User: This site on the PpiC domain of the chaperone SurA from Hahella chejuensis mixes greasy side chains with charged groups and exposed loop backbone. How can an antibody Fv cover the nonpolar surface while satisfying the polar groups it takes away from water?

The target sequence: VEQSKVRHILVQQNELRDEIAAKKLIEEIYGKVQAGEDFAELAKAYSDDAVSAAAGGSLDWVNPGDMVPEFDQMMRETPVGAVSKPFQSTFGWHILQVQD

The starting Fv: VH: EVQLVQSGAEVKKPGASVKVSCKASGYTFTRYKMHWVRQAPGQGLEWIGGIMISEGFAYYRRKFQGRVTMTADTSTSTVYMELSSLRSEDTAVYYCARRGTIEYGSARGLEYWGQGTLVTVSS VL: DVQVTQSPSSLSASVGDRVTITCRSSQSLDQPYGRSTISWYLHKPGKAPQLLIYDTSNRASGVPDRFSGSGSGTDFTLTISSLQPEDFATYYCLQINPFDPTFGQGTKVEIK

Computed backbone of the complex, before any changes:
């Protein structure tokens, strides 16, 4: 059983932003990351997960089972060092990076 | 074996600060968050906050925001909790606690606890 | 914020009784990336709390099988099938959110 060190950016689906708008925004953020913009600064600027946003998106070392299924699956599928493609959970749209 | 060993009891006057330490052993210190929980006499357990050790980033229950600071020293595997502007209602036993070791398919509770540190605030 | 309420606040029971304690959160507030889970603790004066049940229904290592947990959504239950002398204590549920864990107010189980 392995821990992963992970950071993420969340764009929420809520009364102010529907699923289509959230998906479009996370795809824009993903493009910025792929273009070399700093993940931590993008998390601080855009992430709707307020506590981790303040920490540059960091969730620190996480255990299997702590995450919602969609997040856990993407975390396991993403190679160390890589940034995932956008994916959806019940909370909205994410990108994550497995840092270790 | 995971062990959390806390500093000894403290007696403080109102308005002072107290700094409680929690020395960890038996695991990779930076791989787990550390939590702080207290129990005042006649009261239930109350979560105060936690710290992401490898990030050096602490997060606190709103009630304690502005009065509590949590830090970690990775060279000694020790977490500190400092509570300032002490009041008589801060008299409590303070615990550090860590979530259980990783297992697939389940979210672990607070399995490992320090022995507790009594902080008494009296005039 | 999330409030977690236990019921009852106290109870009196005899050795051998079946005891049920309920934990209710004010709402199911998962963090955007993580799920809320319920764990149960036993606490005796002068001792650190002891984890009994994690993730709703899993017994922690060394916990007797007379302790069981169940529930979903906002309503969760700890059951002690046959109370033993060492089980007289105060019990707490904890709703573990990734960054804001919240304890219930406690249930004191006393000998009748």
């Amino acid at each position: 059983v392995e821990q992963s060190k992970v950071r993420h950016i969340l764009v929420q689906q809520n009364e102010l932003r529907d699923e289509i708008a959230a998906k479009k925004l996370i795809e824009e953020i993903y493009g910025k990351v792929q273009a070399g913009e700093d993940f931590a600064e993008l998390a601080k600027a855009y992430s709707d997960d307020a506590v981790s946003a303040a920490a540059g998106g960091s969730l620190d070392w996480v255990n299997p089972g702590d995450m919602v299924p969609e997040f856990d699956q993407m975390m396991r599928e993403t190679p160390v060092g890589a940034v995932s493609k956008p994916f959806q959970s019940t909370f909205g749209w994410h990108i994550l990076q497995v840092q270790d | 074996e995971v062990q959390l060993v806390q500093s000894g009891a403290e007696v403080k006057k109102p308005g002072a600060s107290v700094k409680v330490s929690c020395k960890a052993s038996g695991y990779t210190f930076t791989r787990y968050k550390m939590h702080w929980v207290r129990q005042a006499p006649g009261q239930g357990l109350e979560w105060i906050g936690g710290i992401m050790i490898s990030e050096g980033f602490a997060y606190y229950r709103r009630k304690f925001q502005g009065r509590v600071t949590m830090t970690a020293d990775t060279s000694t595997s020790t977490v500190y909790m400092e509570l300032s502007s002490l009041r008589s209602e801060d008299t409590a036993v303070y615990y550090c606690a860590r979530r259980g070791t990783i297992e697939y398919g389940s979210a672990r509770g607070l399995e490992y606890w320090g022995q507790g540190t009594l902080v008494t605030v009296s005039s | 914020d999330v409030q977690v309420t236990q019921s009852p606040s106290s109870l009196s029971a005899s050795v051998g009784d079946r005891v049920t304690i309920t934990c209710r959160s004010s709402q199911s507030l998962d963090q955007p990336y993580g799920r809320s889970t319920i764990s149960w603790y036993l606490h005796k004066p002068g001792k650190a709390p002891q984890l009994l049940i994690y993730d709703t229904s899993n017994r922690a290592s060394g916990v007797p099988d007379r302790f069981s947990g169940s529930g979903s959504g906002t309503d969760f239950t700890l059951t002690i099938s046959s109370l033993q002398p060492e089980d007289f204590a105060t019990y707490y549920c904890l709703q573990i959110n990734p960054f804001d864990p919240t304890f219930g107010q406690g249930t004191k189980v006393e000998i009748k």

Model: It needs a close fit in shape, with hydrogen bond partners in the right places. All structures and binding effects here are computed, and none is measured. Binder residues carry HC for heavy chain or LC for light chain, and unlabelled residues belong to the target. Numbering runs sequentially along each chain. Each variant is compared with the reference, the best design so far.

User: What happens with HC p.Phe57Pro plus LC p.Phe99Tyr?

Model: Computed binding goes down sharply. In the reference, HC Phe57 rests on the target's helical Ala54 and Ala55, and LC Phe99 lies against Val51 and Leu59. The variant has no reliable pose. Proline may distort CDR-H2, or the new hydroxyl may sit poorly among nonpolar groups, but their effects cannot be separated.

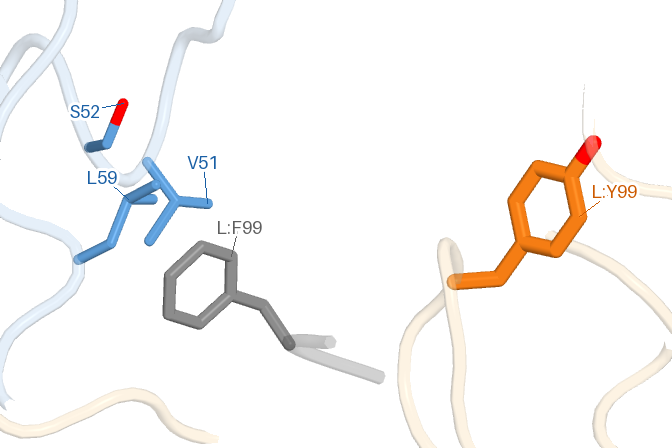
LC p.Phe99Tyr is laid onto the reference pose, with the old side chain gray, the new one orange and target Val51, Ser52 and Leu59 blue. Each close-up shows one of several predicted models, with close polar atoms joined by dashes; the text goes by what most predictions agree on, which may be fewer bonds.

User: And HC p.Met52Trp?

Model: It is predicted to be severely damaging. HC Met52 in CDR-H2 fits against target Leu59 and Asp60, while the variant cannot be placed with confidence. A rigid indole is probably too bulky for a space that suits flexible methionine.

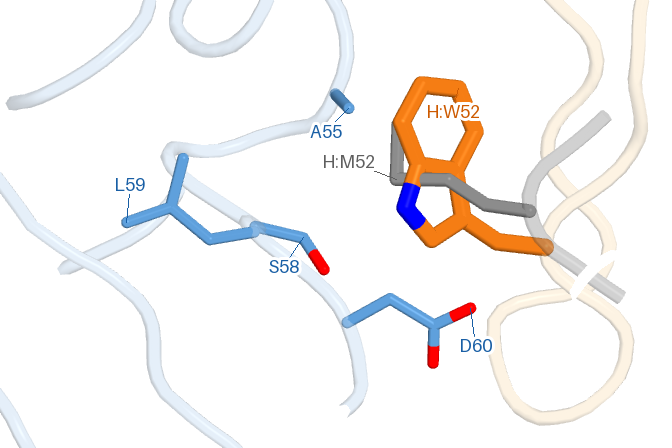
HC p.Met52Trp is shown beside target Ala55, Ser58, Leu59 and Asp60.

User: How about HC p.Ile53Leu with LC p.Pro32Asp?

Model: The pair is predicted to be tolerated, with no clear change, so the reference stays. LC Pro32 in CDR-L1 sits on target Leu10 and Phe91, whereas aspartate only grazes Val68 and Phe91. HC residue 53 goes from brushing Asp60 to hydrogen bonding with it through the backbone. Gains and losses may cancel.

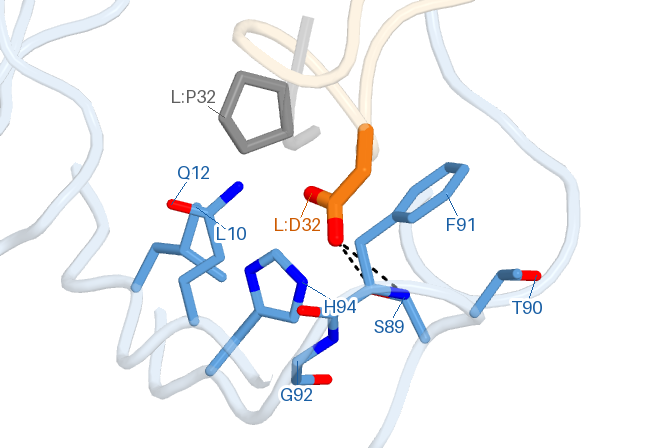
LC p.Pro32Asp is shown near target Leu10, Gln12, Phe91 and His94.

User: What does HC p.Phe57Asn do?

Model: Computed binding goes far down, and no dependable pose emerges. This mutation stands alone, which suggests that the ring's cover of target Ala54 and Ala55 matters. A small polar amide is a poor partner for their methyl groups.

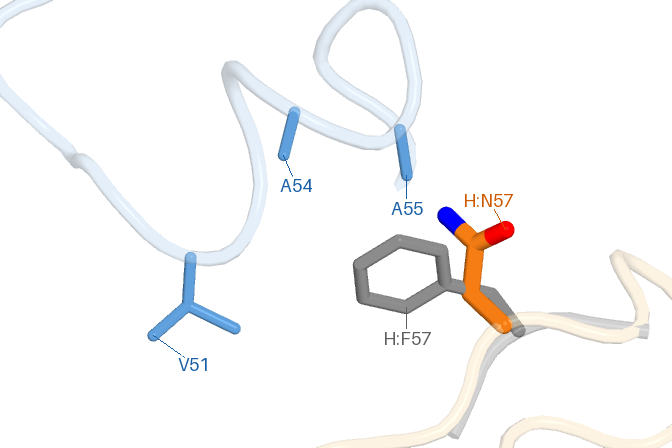
HC p.Phe57Asn is shown with target Val51, Ala54 and Ala55.

User: What about HC p.Phe57Arg together with LC p.Tyr33Phe?

Model: This variant is predicted to be strongly damaging, and its pose is uncertain. In the reference, LC Tyr33 nestles among target His8, Asp49, Leu59, Met67 and Phe71, with a backbone hydrogen bond to Val68. Either mutation could contribute, though removing the HC Phe57 ring again accompanies a large loss.

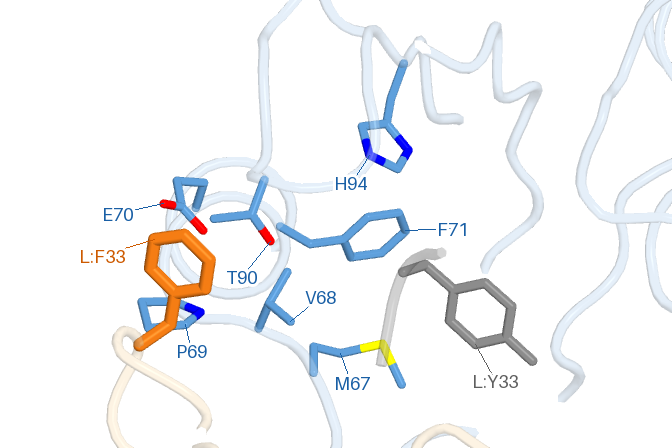
LC p.Tyr33Phe is laid onto the reference pose near target Met67, Val68, Phe71 and His94.

User: And HC p.Lys33Tyr with HC p.Ser54Arg?

Model: Computed binding goes down steeply. HC Lys33 normally hydrogen bonds to the backbone of target Leu59, and HC Ser54 to Lys5 and Asp60. The new contacts cannot be modelled reliably. The bulkier residues may disrupt this polar network, and arginine could repel Lys5.

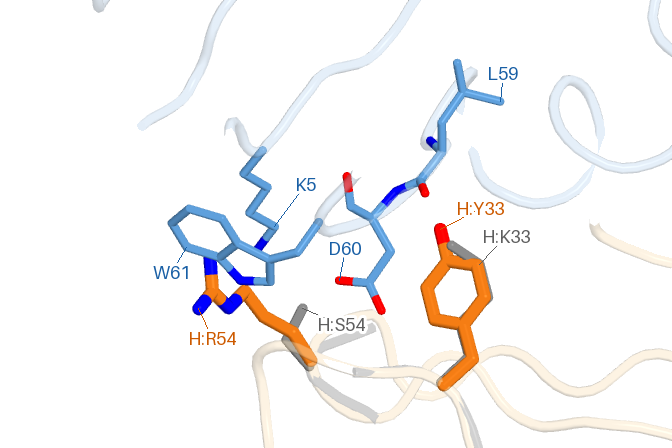
HC p.Lys33Tyr and HC p.Ser54Arg are laid onto the reference pose beside target Lys5, Leu59, Asp60 and Trp61.

User: How does LC p.Gly34Pro fare?

Model: It is predicted to be damaging. LC Gly34 only skims target Asp66, Met67 and Val68, and the variant has no trustworthy pose. Proline restricts the backbone and lacks an amide hydrogen, so it may upset the shape of CDR-L1 beside LC Tyr33.

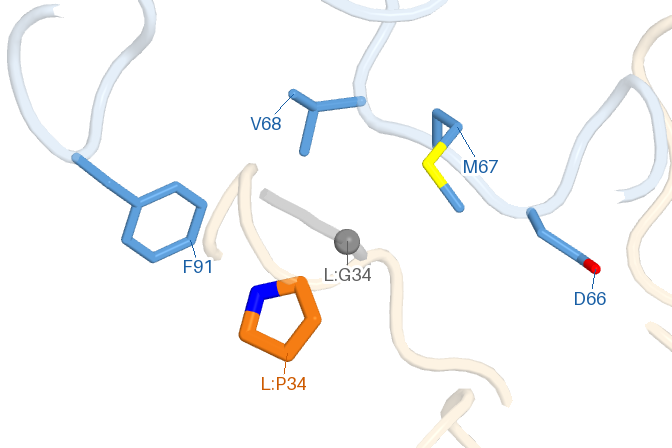
LC p.Gly34Pro is laid onto the reference pose near target Asp66, Met67, Val68 and Phe91.

User: What comes of LC p.Gln31Leu plus LC p.Tyr33Ile?

Model: Computed binding is about level, and the starting design remains the reference. LC residue 31 loses its faint contact with target Asp49 and Phe91. LC Ile33 gives up Asp49 and Leu59 but keeps His8, Met67 and Phe71, adds Phe91 and His94, and preserves the backbone bond to Val68. A branched nonpolar side chain apparently can serve in this pocket, at least in this pairing.

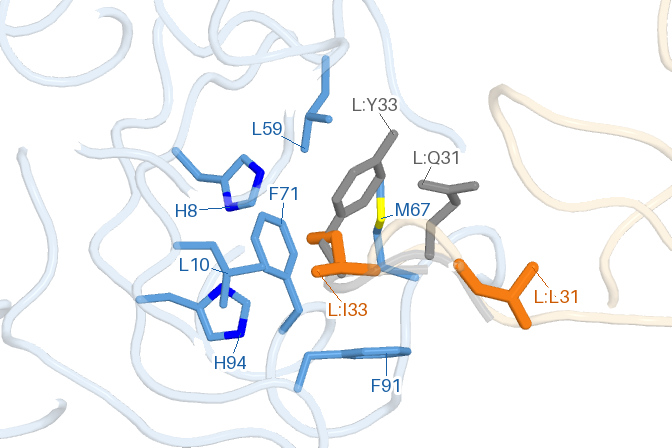
LC p.Tyr33Ile and LC p.Gln31Leu are shown with target His8, Met67, Phe71, Phe91 and His94.

User: And HC p.Ile102Met with HC p.Glu103Met?

Model: Together they are predicted to be damaging. In CDR-H3, HC Met102 keeps isoleucine's contacts with target Asn63 and Pro64 but loses Val1 and Gln3. HC residue 103 hardly reaches Pro64 before or after. The lost packing or the removed charge could be responsible, and the contacts do not settle which.

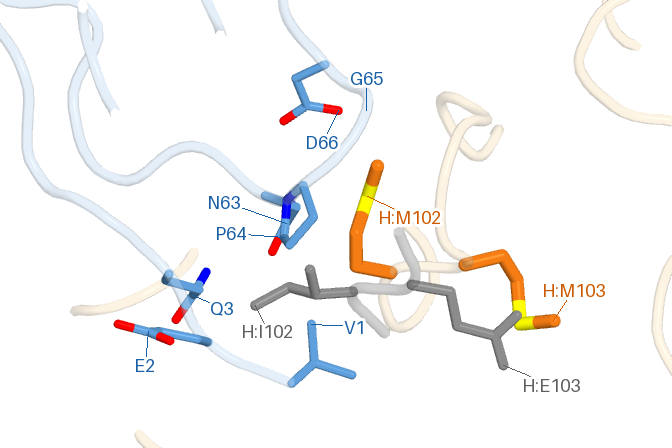
HC p.Ile102Met and HC p.Glu103Met are shown near target Val1, Gln3, Asn63 and Pro64.

User: What does LC p.Asp100Phe do?

Model: Computed binding goes up, and this variant becomes the reference. The CDR-L3 aspartate has no stable target contact, whereas phenylalanine leans on Val51, plausibly burying more of that nonpolar helix surface. Elsewhere, LC Tyr33 gains contact with His94 and LC Arg35 with Asp66 and Val68, while HC Ser54 loses its hydrogen bond to Lys5.

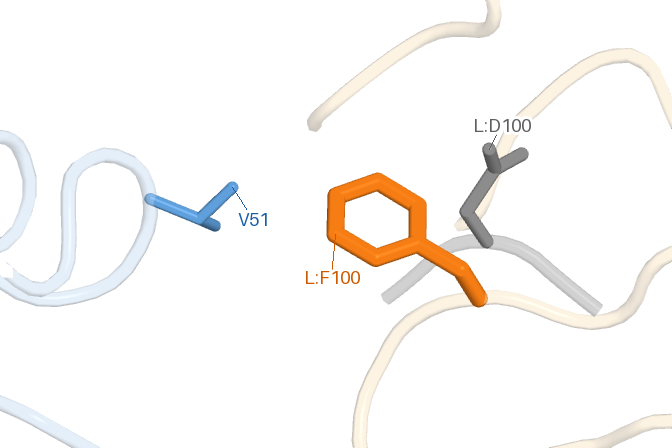
LC p.Asp100Phe is shown beside target Val51.

User: How about HC p.Ser106Glu with LC p.Gly34Ala?

Model: The pair is predicted to be advantageous, and both carry forward. Each position touches the target loop spanning Asn63 to Val68 only lightly, before and after, so direct contacts explain little. LC Leu29 gains a backbone hydrogen bond to Gln12 and LC Pro98 meets Asp66, while LC Arg35 loses some packing. The loops may settle differently, with alanine fitting where proline does not, but neither mutation earns the credit alone.

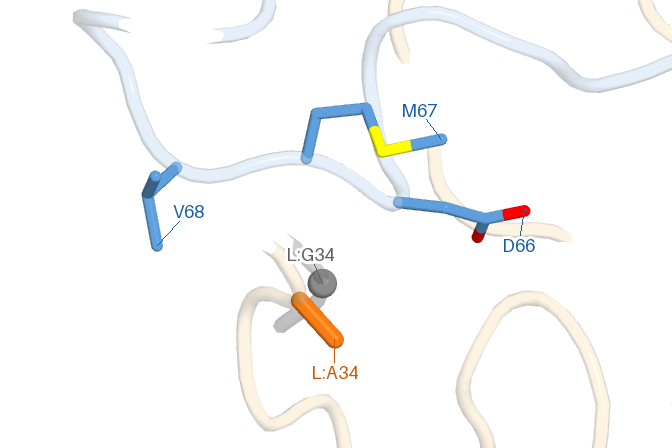
LC p.Gly34Ala is shown with target Asp66, Met67 and Val68.

User: What about LC p.Tyr33Phe by itself?

Model: Computed binding goes down. In the current reference, LC Tyr33 hydrogen bonds to target Asp49. Phenylalanine stays in the pocket, even adding Leu10 and Met67, but cannot make that bond, and LC Gln31 bonds to Asp49 instead. The hydroxyl therefore seems useful here. The tolerated isoleucine variant has a second mutation and comes from a reference lacking this bond, which may explain the difference.

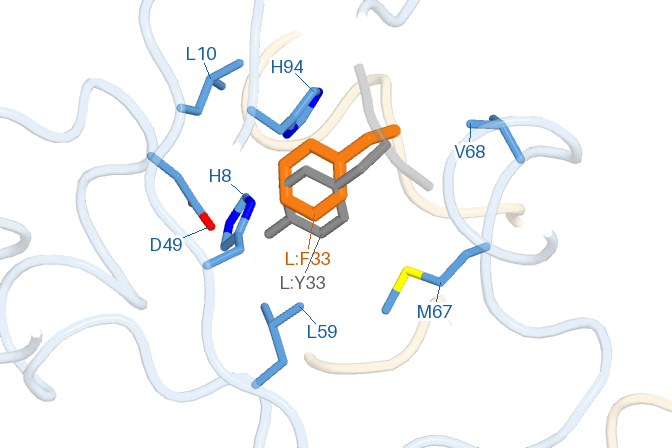
LC p.Tyr33Phe is shown among target His8, Asp49, Leu59, Met67 and His94.

User: And LC p.Pro32Gly?

Model: This mutation is predicted to be damaging. Proline's packing against target Leu10 and Phe91 gives way to glancing contacts, and LC Leu29 loses its hold on Gln12 and Phe91. Since the aspartate variant sheds the same proline packing without a net cost, glycine's flexibility may be part of the problem.

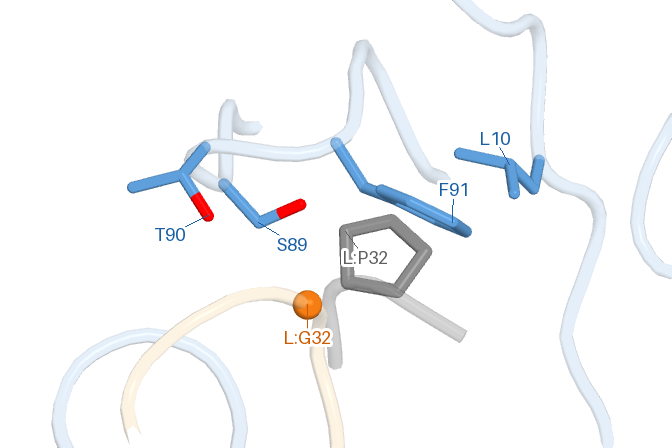
LC p.Pro32Gly is shown near target Leu10, Ser89, Thr90 and Phe91.

User: How does LC p.Arg35Tyr fare?

Model: Computed binding goes down by a wide margin. LC Arg35 hydrogen bonds to the backbone of target Gly65, pairs its own backbone with that of Asp66, and touches Met67. Tyrosine lies against Met67 and Val68 but makes neither bond, and the links from HC Lys33 to Leu59 and LC Leu29 to Gln12 also vanish. Nonpolar contact seems a poor substitute for polar anchoring on this loop.

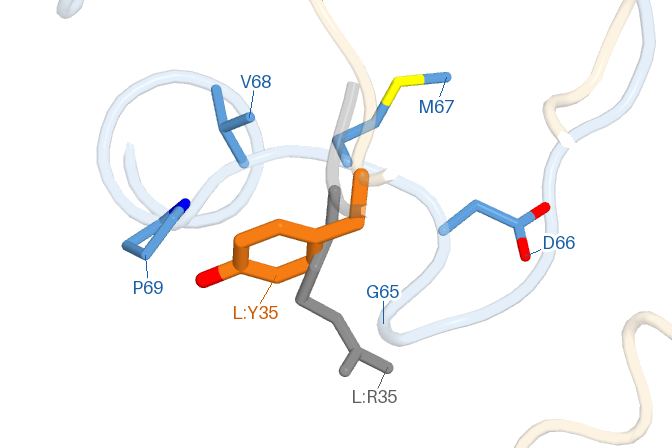
LC p.Arg35Tyr is shown along target Gly65, Asp66, Met67 and Val68.

User: What happens with HC p.Arg31Ser plus LC p.Tyr33Arg?

Model: The combination is predicted to be highly damaging, leaving no credible pose. In the reference, HC Arg31 rests on target Trp61 and makes a backbone hydrogen bond to Gln3, while LC Tyr33 fills the pocket lined by Leu59 and Phe71. Burying a charge there is probably costly, even near Asp49, but shortening HC residue 31 may also hurt.

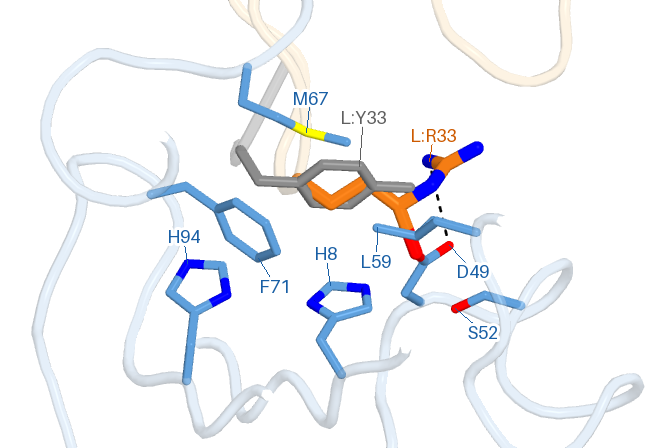
LC p.Tyr33Arg is shown among target His8, Asp49, Leu59, Met67 and Phe71.

User: And HC p.Ile102Gly with LC p.Pro98Phe?

Model: Computed binding goes up, so both mutations enter the reference. LC Phe98 keeps proline's contacts with target Asp66 and Met67 and reaches Leu59 and Val62 as well. HC Gly102 gives up isoleucine's contacts with Gln3 and Asn63. HC Arg99 loses its salt bridge to Asp66, while HC Ser54 regains its bond to Lys5. The ring's added nonpolar burial is a plausible cause, although no variant isolates it.

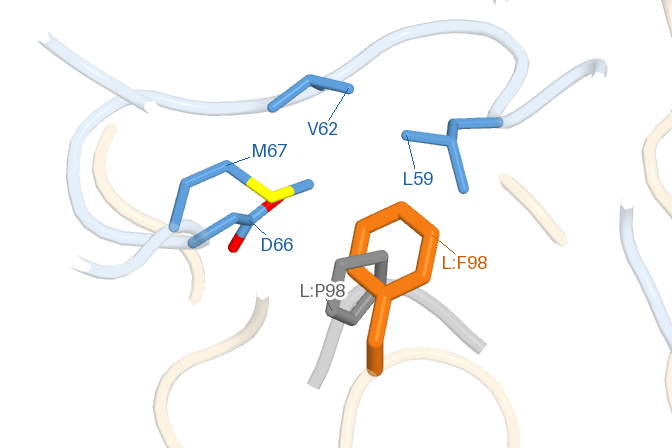
LC p.Pro98Phe is shown against target Leu59, Val62, Asp66 and Met67.

User: Which design is best overall?

Model: The current reference, whose predicted binding is far better than the start's. It carries HC p.Ile102Gly, HC p.Ser106Glu, LC p.Gly34Ala, LC p.Pro98Phe and LC p.Asp100Phe.

Its sequence: VH: EVQLVQSGAEVKKPGASVKVSCKASGYTFTRYKMHWVRQAPGQGLEWIGGIMISEGFAYYRRKFQGRVTMTADTSTSTVYMELSSLRSEDTAVYYCARRGTGEYGEARGLEYWGQGTLVTVSS VL: DVQVTQSPSSLSASVGDRVTITCRSSQSLDQPYARSTISWYLHKPGKAPQLLIYDTSNRASGVPDRFSGSGSGTDFTLTISSLQPEDFATYYCLQINFFFPTFGQGTKVEIK

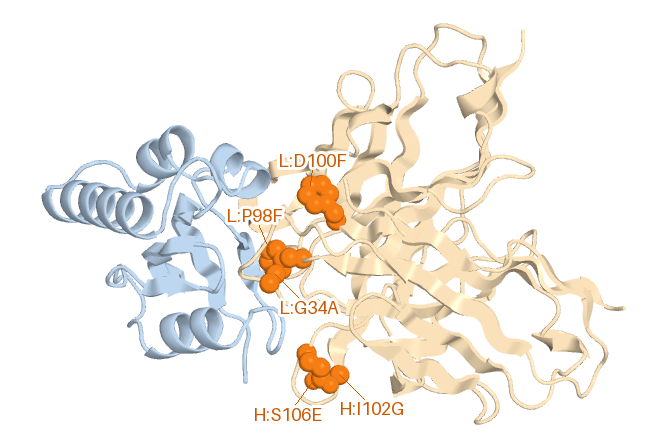
The whole final complex is shown with the target pale blue, the binder pale orange and side chains that differ from the start as orange spheres.

User: What does this target want from a binder?

Model: The predictions favor aromatic cover of its nonpolar surface: HC Phe57 on target Ala54 and Ala55, and LC Phe98, LC Phe99 and LC Phe100 across Val51, Leu59, Val62 and Met67. The pocket beside Phe71 suits LC Tyr33, which combines nonpolar bulk with a hydrogen bond to Asp49, though isoleucine is tolerated in one pairing.

They also favor keeping polar anchors, most clearly LC Arg35 on the backbone of Gly65 and Asp66. HC Lys33 and HC Ser54 look useful too, but are only changed together. Flexible HC Met52, rigid LC Pro32 and a small LC residue 34 complete the fit.

The predictions argue against removing the ring at HC 57, tryptophan at HC 52, glycine at LC 32, proline at LC 34, tyrosine at LC 35 and, less certainly, a positive charge at LC 33.